Researcher: The target is an iron-sulfur cluster assembly accessory protein from Aurantimonadaceae.

Target sequence: MSTVIALNDQQAEELAQSILQERLRDFGFRGVAIASERDFDGDAVLRMTVDVDHQVPGRVMLDIGGAIRGALLERGDERFALLTYRRPEGLAAPGLSQPAEPGHD

Starting binder: PIEIINLRLTEDEIVELIDSQDITSVNGLRTKGRRAFELSHVRPNEDGEEEEITYFIILEPDEELN

This is the structural model for those sequences.
């Protein structure tokens, strides 16, 4: 069974950009790049490389994934979106540079 | 090298995993009403080569369908 592809790369990028721009406003969203790829099983996927300045909270990541998946399905595109969040080397994670030690393990 | 870890977690546990492991890649999956996630991050191993750790997670409801 083949995954239905409905959007070209530009359409997928515009869709992702609109969602990411809104939801990542507080985390320094810088842009998104889309690549159409296939996973190990040969199924089509959308790789979305998301550039941000800061670490994105996990709840925000899950919300974004759901929003993008829903928007793709609304347009007839069945691909899953693999979102990779990339940060500049000098901006690893806000707060990790300070020793707010988590007590102990 | 790639390591795959299979888990069944609630949404709150998934959020906590993402935050604690500094997950950078998230793939949301859905099959027949079941939600699943593939999470991964890359870190250098002792040889300086990047190692990818992947979690495949089936979403479990906390109690009932919320």
């Amino acid at each position: 069974m083949s995954t239905v592809i409905a959007l070209n790369d530009q359409q997928a990028e515009e869709l992702a950009q609109s969602i990411l721009q809104e939801r990542l406003r507080d985390f320094g969203f810088r842009g998104v790049a889309i690549a159409s790829e296939r996973d190990f099983d040969g199924d089509a996927v959308l790789r979305m490389t998301v550039d941000v300045d800061h670490q994105v909270p996990g709840r925000v990541m899950l919300d974004i994934g759901g929003a993008i998946r829903g928007a793709l399905l609304e347009r007839g595109d069945e691909r899953f979106a693999l979102l990779t969040y990339r940060r500049p080397e000098g901006l690893a994670a806000p707060g990790l540079s300070q020793p707010a030690e988590p007590g102990h393990d | 090298p790639i390591e795959i870890i299979n888990l069944r977690l609630t949404e709150d546990e998934i959020v906590e995993l993402i935050d604690s492991q500094d997950i950078t890649s998230v793939n949301g999956l859905r099959t027949k009403g079941r939600r699943a996630f593939e999470l991964s991050h890359v870190r250098p191993n002792e040889d300086g080569e990047e190692e990818e750790i992947t979690y495949f997670i089936i979403l479990e409801p906390d109690e009932e369908l919320n």

All structures and binding effects discussed here are computed, not measured.

Does changing the binder's leucine 29 to lysine and valine 42 to isoleucine hurt or help binding?

Modeller: Neither, by prediction, so the starting design stays. Lys29 trades packing on the target's Phe80 for salt bridges with its Asp39 and Asp41, while the binder's Arg30 takes up contact with Phe80, perhaps compensating. Position 42 has no stable contact either way.

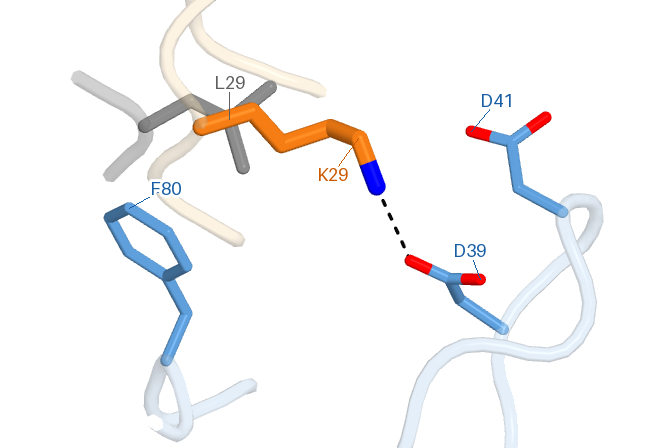
Leucine 29 to lysine, with the old side chain gray, the new one orange, and target Asp39, Asp41 and Phe80 blue. Dashes in these pictures mark polar contacts in a single prediction; the description keeps to bonds found in a majority of the models.

Researcher: Is serine 25 to alanine, with arginine 30 to lysine, likely to strengthen binding?

Modeller: No, the prediction is neutral, and neither is kept. Ala25 cannot make serine's hydrogen bond to target Thr84. New contacts may offset that: Lys30 pairs with target Asp43 and rests against Phe80, and binder Asn27 hydrogen-bonds to the backbone of target Leu83.

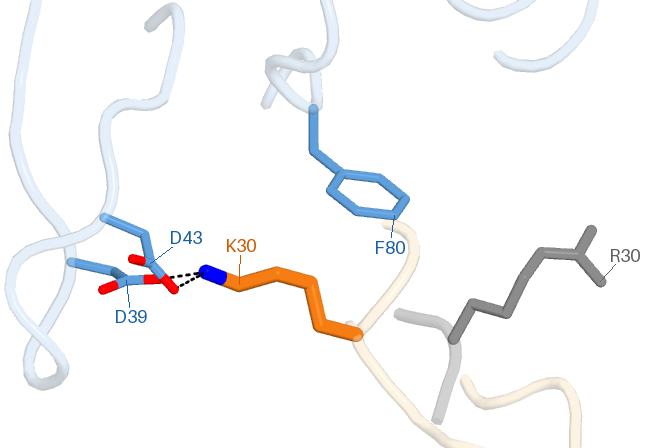
Arginine 30 to lysine near target Asp39, Asp43 and Phe80, with the old binder overlaid on the new pose.

Researcher: Does isoleucine 18 to serine, with glycine 28 to tyrosine, reduce affinity?

Modeller: No, predicted affinity seems steady, and the starting design stands. Ser18 gives up packing on target Gly58 and Leu62, and Tyr28 only grazes the surface. The binder shifts, losing other helix contacts but gaining ones to target Gln55, Met61 and Leu83, which may balance the loss.

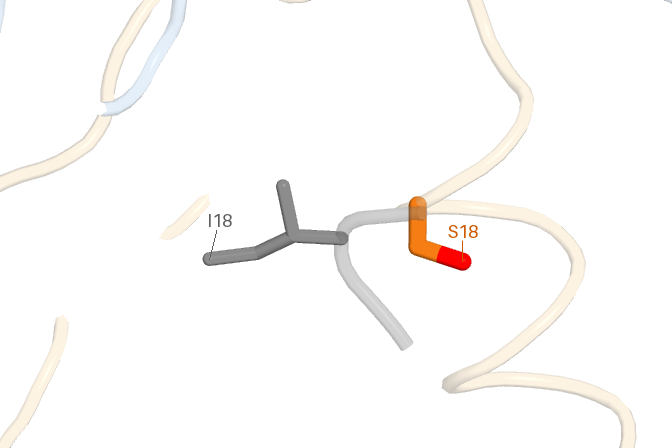
Isoleucine 18 to serine, with the old binder overlaid on the new pose and no target residue near enough to draw.

Researcher: Does valine 15 to methionine, with asparagine 27 to glutamine, help or hurt?

Modeller: It hurts predicted binding badly, and both are dropped. Val15 sat against target Gly58 and Arg59, and Asn27 against target Leu82. This variant cannot be placed reliably on the target, so contacts cannot explain the loss.

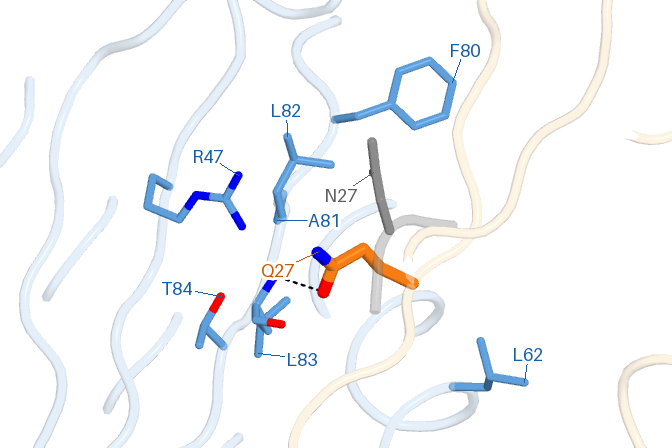
Asparagine 27 to glutamine, with target residues including Phe80, Ala81 and Leu82.

Researcher: Is asparagine 27 to methionine, with glycine 28 to glutamate, likely to strengthen binding?

Modeller: Yes, that is the prediction, and this becomes the best design so far. In the binder's second strand, Met27 extends the contact from target Leu82 to Phe80 and Ala81, while Glu28 only brushes the target. A longer nonpolar side chain plausibly suits this hydrophobic patch, though neither replacement is tested alone. The gain comes despite binder Asp22 losing its salt bridge to target Arg87.

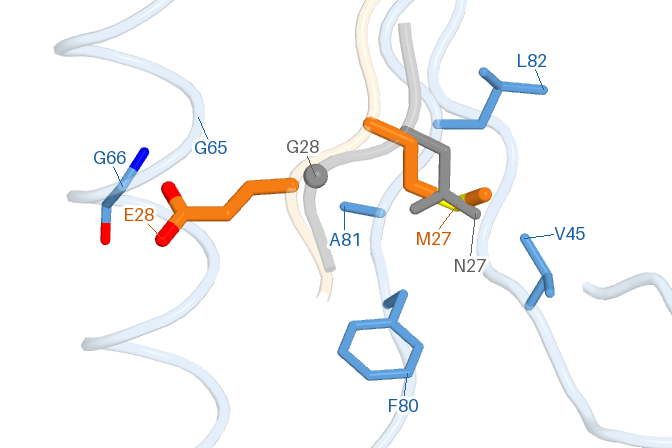
Asparagine 27 to methionine and glycine 28 to glutamate, with target residues including Phe80, Ala81 and Leu82.

Researcher: On that design, does aspartate 22 to alanine, with valine 26 to leucine, reduce affinity?

Modeller: No, modelled affinity holds, and neither is adopted. Asp22 has little contact to lose here. Leu26 preserves the backbone pairing with target Leu83 and touches Leu62 as well as Met61, but binder Ile18 lets go of target Leu62, so packing may simply be redistributed.

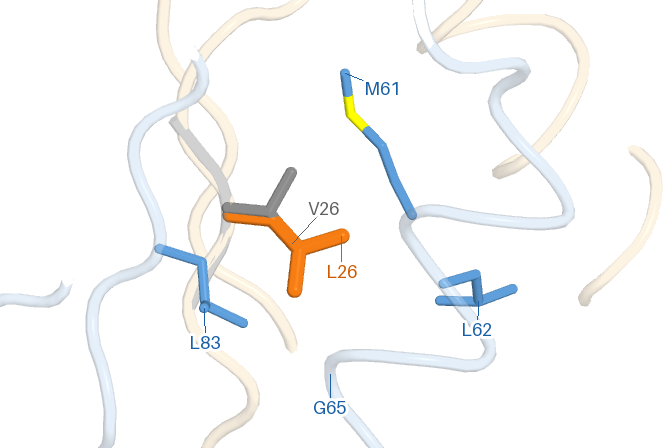
Valine 26 to leucine beside target Met61, Leu62 and Leu83.

Researcher: Does valine 15 to aspartate, with glutamate 28 to isoleucine, hurt or help?

Modeller: It hurts greatly in the prediction, so both are discarded. Asp15 forms a salt bridge and a hydrogen bond with target Arg59 but loses valine's packing on Gly58, while Ile28 meets target Gly65. Stripping water from a charge at a formerly nonpolar contact may cost more than the bridge repays, although Ile28 could also contribute.

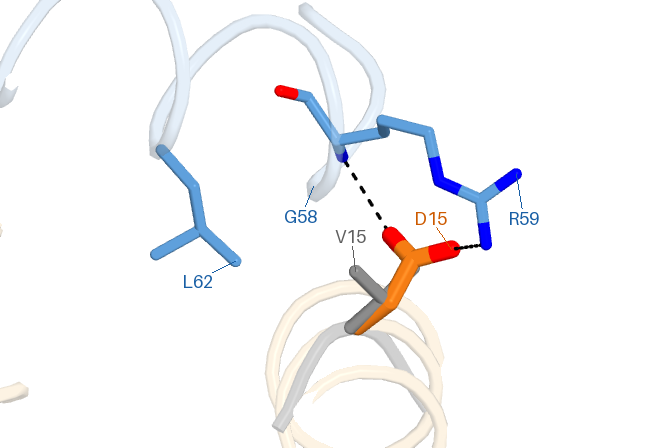
Valine 15 to aspartate beside target Gly58, Arg59 and Leu62.

Researcher: Is isoleucine 18 to valine, with valine 26 to arginine, likely to strengthen binding?

Modeller: No, it is predicted to weaken it, and neither stays. The smaller Val18 no longer reaches target Leu62. Arg26 leaves the target's Met61 and Leu83 for its Val56 and Tyr85, and the shifted binder loses the hydrogen bonds from its own Thr24 and Ser25. A long charged side chain may fit poorly where valine sat, displacing the strand pairing.

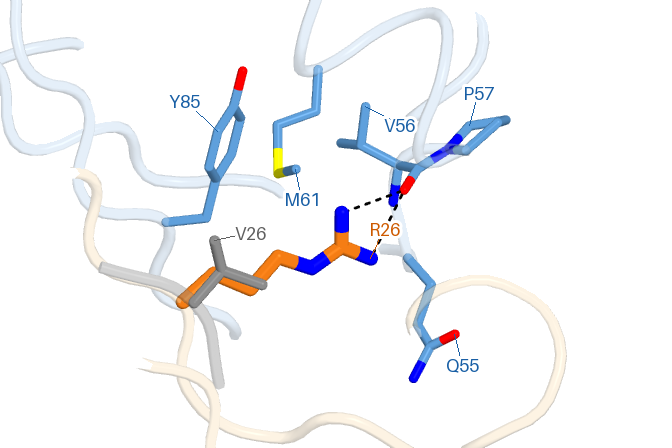
Valine 26 to arginine near target Val56, Met61 and Tyr85, with the old binder overlaid on the new pose.

Researcher: Does aspartate 19 to methionine, with aspartate 22 to tryptophan, reduce affinity?

Modeller: Yes, computed affinity falls, so both are rejected. Asp19, in the binder's helix, hydrogen-bonds to the backbone of target Gly58, and methionine loses that bond. Trp22 adds packing on target Gln55 and Pro94, apparently without making up the difference.

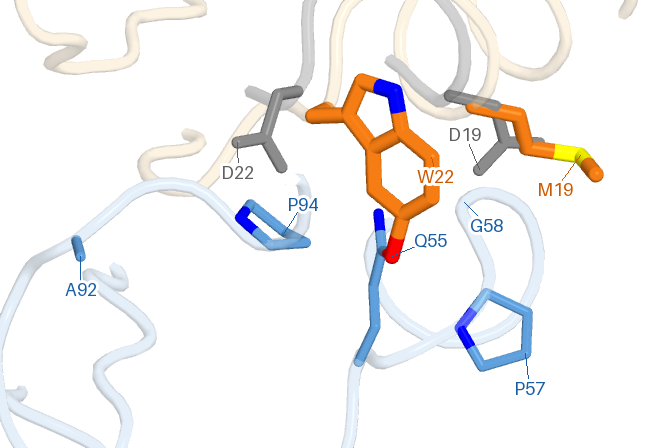
Aspartate 19 to methionine and aspartate 22 to tryptophan, near target Gln55, Gly58 and Pro94.

Researcher: Does glutamate 11 to valine, with valine 15 to leucine, help or hurt?

Modeller: Neither, as modelled, so the design is unchanged. Val11 loses only a faint contact, and Leu15 adds target Leu62 to its packing. Elsewhere, gains and losses may cancel: the salt bridge to target Arg87 returns, but binder Asp12 and Ile14 part from target Arg59 and Leu62, respectively.

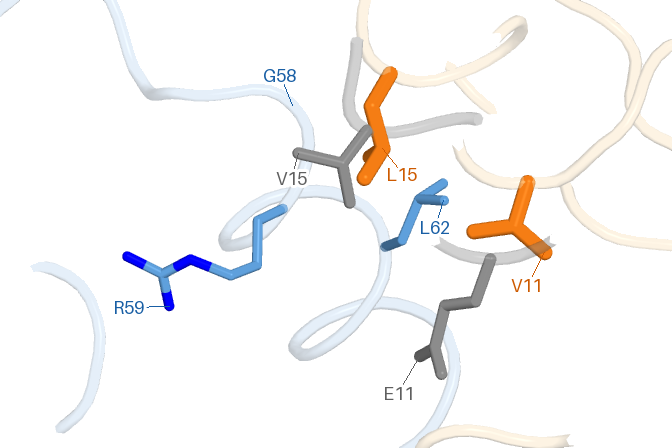
Valine 15 to leucine and glutamate 11 to valine, beside target Gly58, Arg59 and Leu62.

Researcher: Is aspartate 12 to serine, with glutamate 28 to proline, likely to strengthen binding?

Modeller: No, little change is expected, and neither is retained. Ser12 forfeits the salt bridge to target Arg59, while binder Asp22 regains the one to target Arg87, possibly an even trade. Pro28, like glutamate, only skims the target.

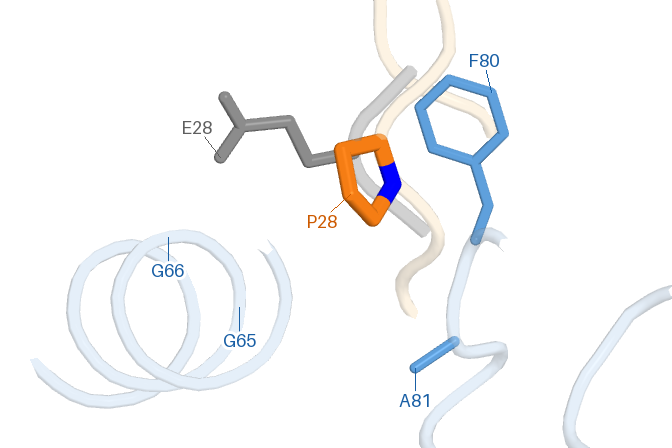
Glutamate 28 to proline near target Gly65, Gly66, Phe80 and Ala81.

Researcher: Does glutamate 11 to arginine, with threonine 54 to isoleucine, reduce affinity?

Modeller: No, predicted affinity rises, and both join the best design so far. Where glutamate hardly made contact, Arg11 lies against target Leu62 and forms a salt bridge with Asp63. Binder Asp22 and Arg30 also engage target Arg87 and Phe80, respectively. Position 54 has no stable contact, so the charge reversal is the likelier cause, though it is not isolated.

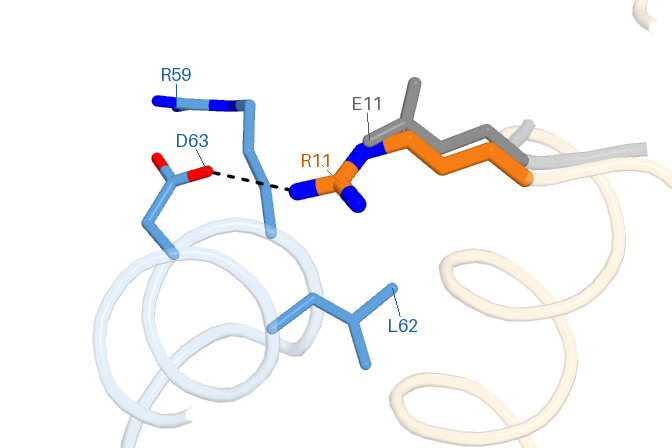
Glutamate 11 to arginine beside target Arg59, Leu62 and Asp63.

Researcher: Does isoleucine 14 to valine, with aspartate 19 to leucine, hurt or help?

Modeller: It hurts modelled binding severely, and both are dropped. Val14 still meets target Leu62, but Leu19 cannot hydrogen-bond to target Gly58 and merely grazes Gln55. That again suggests the aspartate's bond matters.

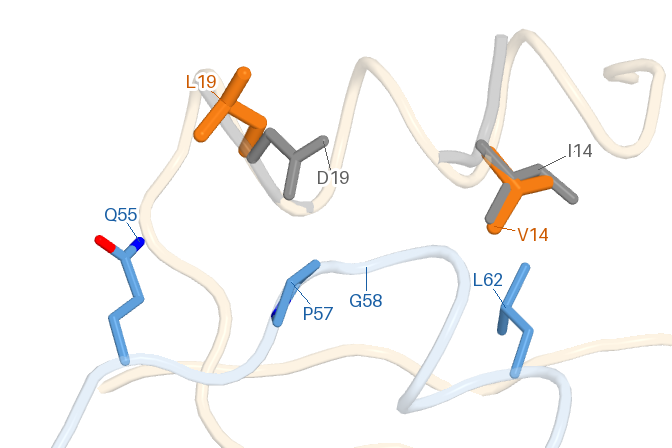
Aspartate 19 to leucine and isoleucine 14 to valine, near target Gln55, Gly58 and Leu62.

Researcher: Is valine 15 to isoleucine, with arginine 30 to proline, likely to strengthen binding?

Modeller: Yes, stronger binding is predicted, making this the best design so far. Both positions keep their target partners: Gly58, Arg59 and Leu62 for Ile15, and Phe80 for Pro30. Binder Glu28 now also leans on that ring. Isoleucine may fill the space better and proline may stiffen the loop, but such similar contacts do not settle the cause.

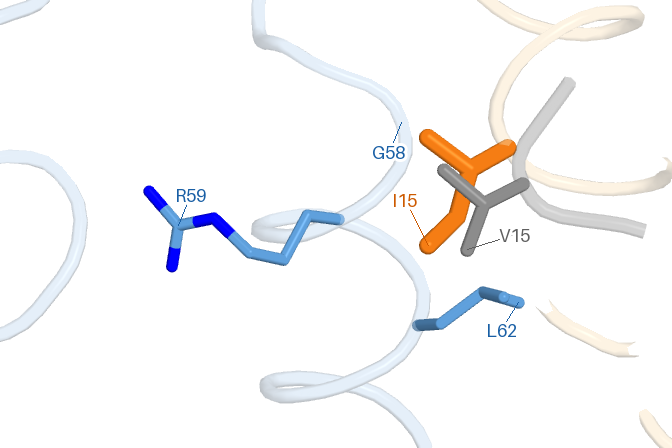
Valine 15 to isoleucine beside target Gly58, Arg59 and Leu62.

Researcher: Does aspartate 22 to glycine, with glutamate 28 to methionine, reduce affinity?

Modeller: Yes, affinity is expected to decrease, so neither is kept. Gly22 loses the hydrogen bond to target Gln55 and the salt bridge to Arg87, and Met28 has only glancing contact with target Phe80. These losses could matter, as could the flexibility glycine gives the loop.

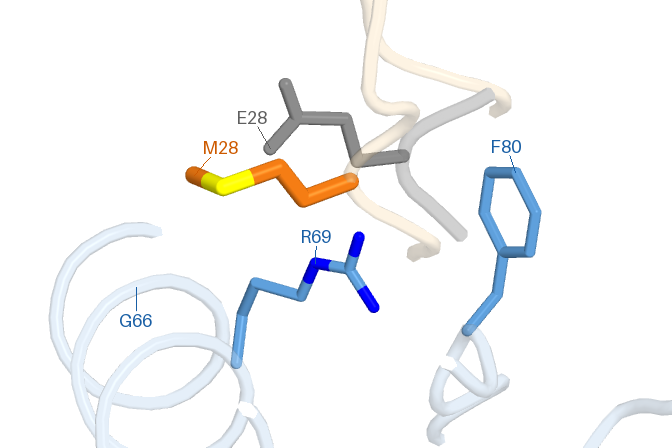
Glutamate 28 to methionine near target Gly66, Arg69 and Phe80.

Researcher: Does aspartate 19 to tyrosine, with leucine 29 to phenylalanine, help or hurt?

Modeller: It hurts, by prediction, and the variant is set aside. Tyr19 loses the hydrogen bonds to target Gln55 and Gly58. Phe29 settles on target Phe80, but binder Glu28 comes off it. Losing Asp19 is once more the likelier cause.

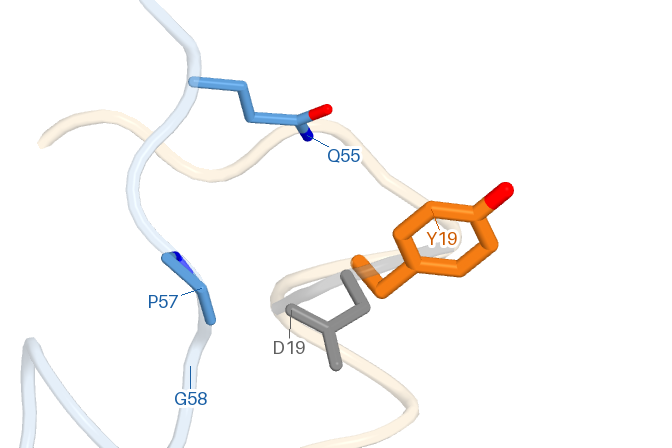
Aspartate 19 to tyrosine beside target Gln55, Pro57 and Gly58.

Researcher: Is serine 25 to isoleucine, with proline 30 to aspartate, likely to strengthen binding?

Modeller: No, computed binding weakens, and neither carries forward. Ile25 exchanges the hydrogen bond to target Thr84 for packing on Leu82 and Thr84. Asp30 still touches target Phe80, where binder Leu29 takes over from Glu28. Since the Ala25 variant tolerated losing that bond, added bulk or the loss of proline may matter more.

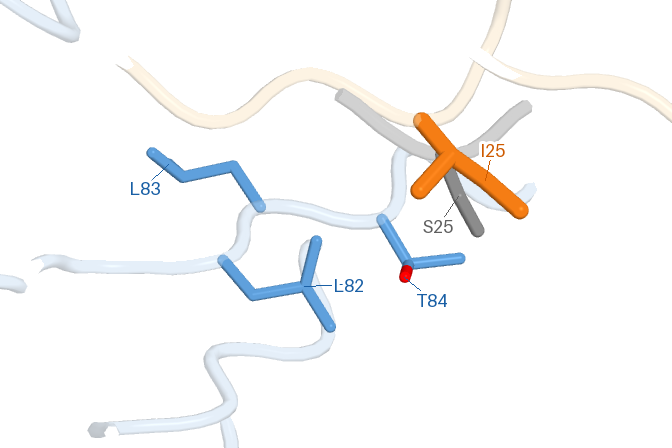
Serine 25 to isoleucine beside target Leu82, Leu83 and Thr84.

Researcher: Does arginine 11 to lysine, with glutamate 28 to aspartate, reduce affinity?

Modeller: Yes, predicted affinity drops sharply, and both are rejected. Lys11 loses arginine's contacts with target Leu62 and Asp63 and sits near the target's positive Arg59, which probably repels it. The shorter Asp28 scarcely reaches target Phe80. Both replacements preserve charge, so reach and shape seem to count.

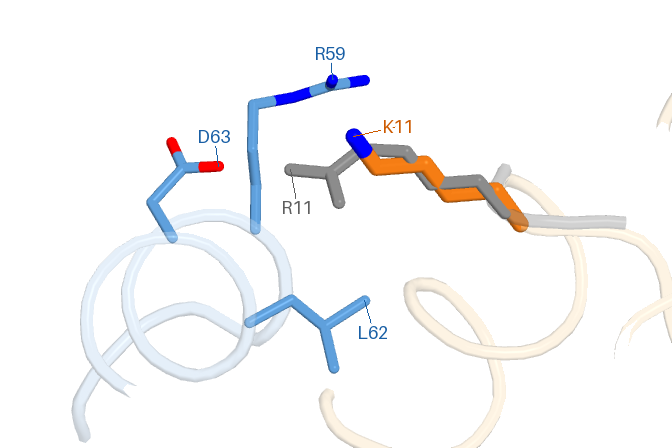
Arginine 11 to lysine beside target Arg59, Leu62 and Asp63.

Researcher: Does aspartate 22 to glutamine, with proline 30 to isoleucine, hurt or help?

Modeller: Neither, in the prediction, so the best design so far stands. Gln22 loses contact with target Gln55 and Arg87, suggesting those links are dispensable. Ile30 stays on target Phe80, joined by binder Leu29 in place of Glu28, while binder Ile18 leaves target Met61. The contacts do not clearly explain why these losses cost so little.

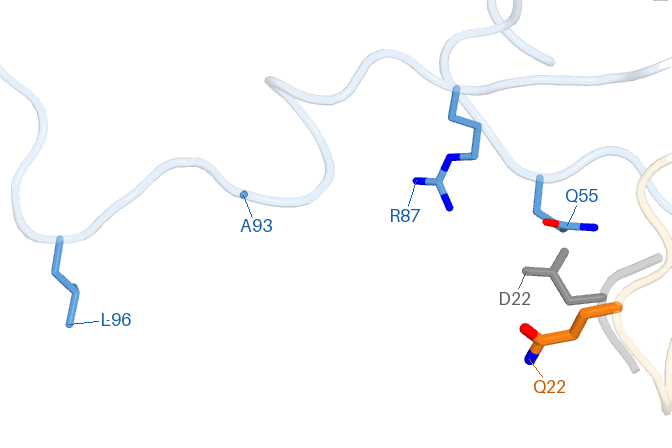
Aspartate 22 to glutamine, with target residues including Gln55 and Arg87.

Researcher: Which design is best overall?

Modeller: The one carrying Arg11, Ile15, Met27, Glu28, Pro30 and Ile54. It is predicted to bind far better than the start, with a confidently modelled interface.

Final binder: PIEIINLRLTRDEIIELIDSQDITSVMELPTKGRRAFELSHVRPNEDGEEEEIIYFIILEPDEELN

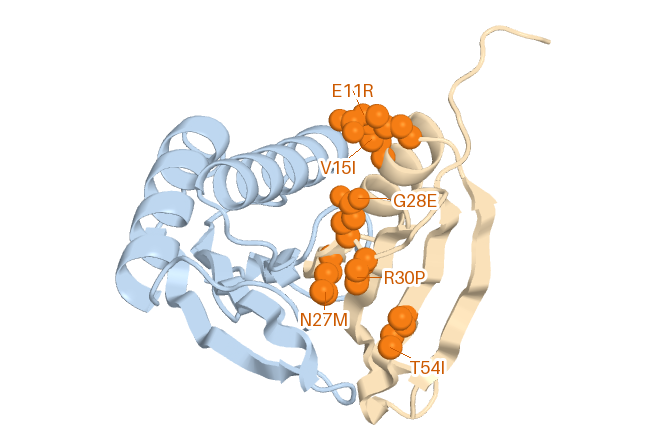
The final complex, with the target pale blue, the binder pale orange, and side chains that differ from the start as orange spheres.

Researcher: What does this target want from a binder?

Modeller: The replacements come in pairs, so single-position preferences are inferences. The predictions favor a helix whose nonpolar Ile14, Ile15 and Ile18, helped by the binder's Phe37, cover the target's Gly58, Met61 and Leu62. On either side, they favor arginine at 11 reaching target Asp63 and aspartate at 19 bonding to the backbone of target Gly58.

They also favor a strand whose Thr24 and Val26 pair backbones with target Tyr85 and Leu83, with a small residue at 25, valine or leucine at 26, and methionine at 27 against target Val45, Phe80, Ala81 and Leu82. Glutamate at 28 and proline or isoleucine at 30 suit target Phe80.

They argue against bulky hydrophobic residues at 19, aspartate at 15 and arginine at 26. Seemingly mild pairs, Lys11 with Asp28 or Met15 with Gln27, can also cost much predicted affinity, whereas the salt bridges from binder positions 12 and 22 appear optional.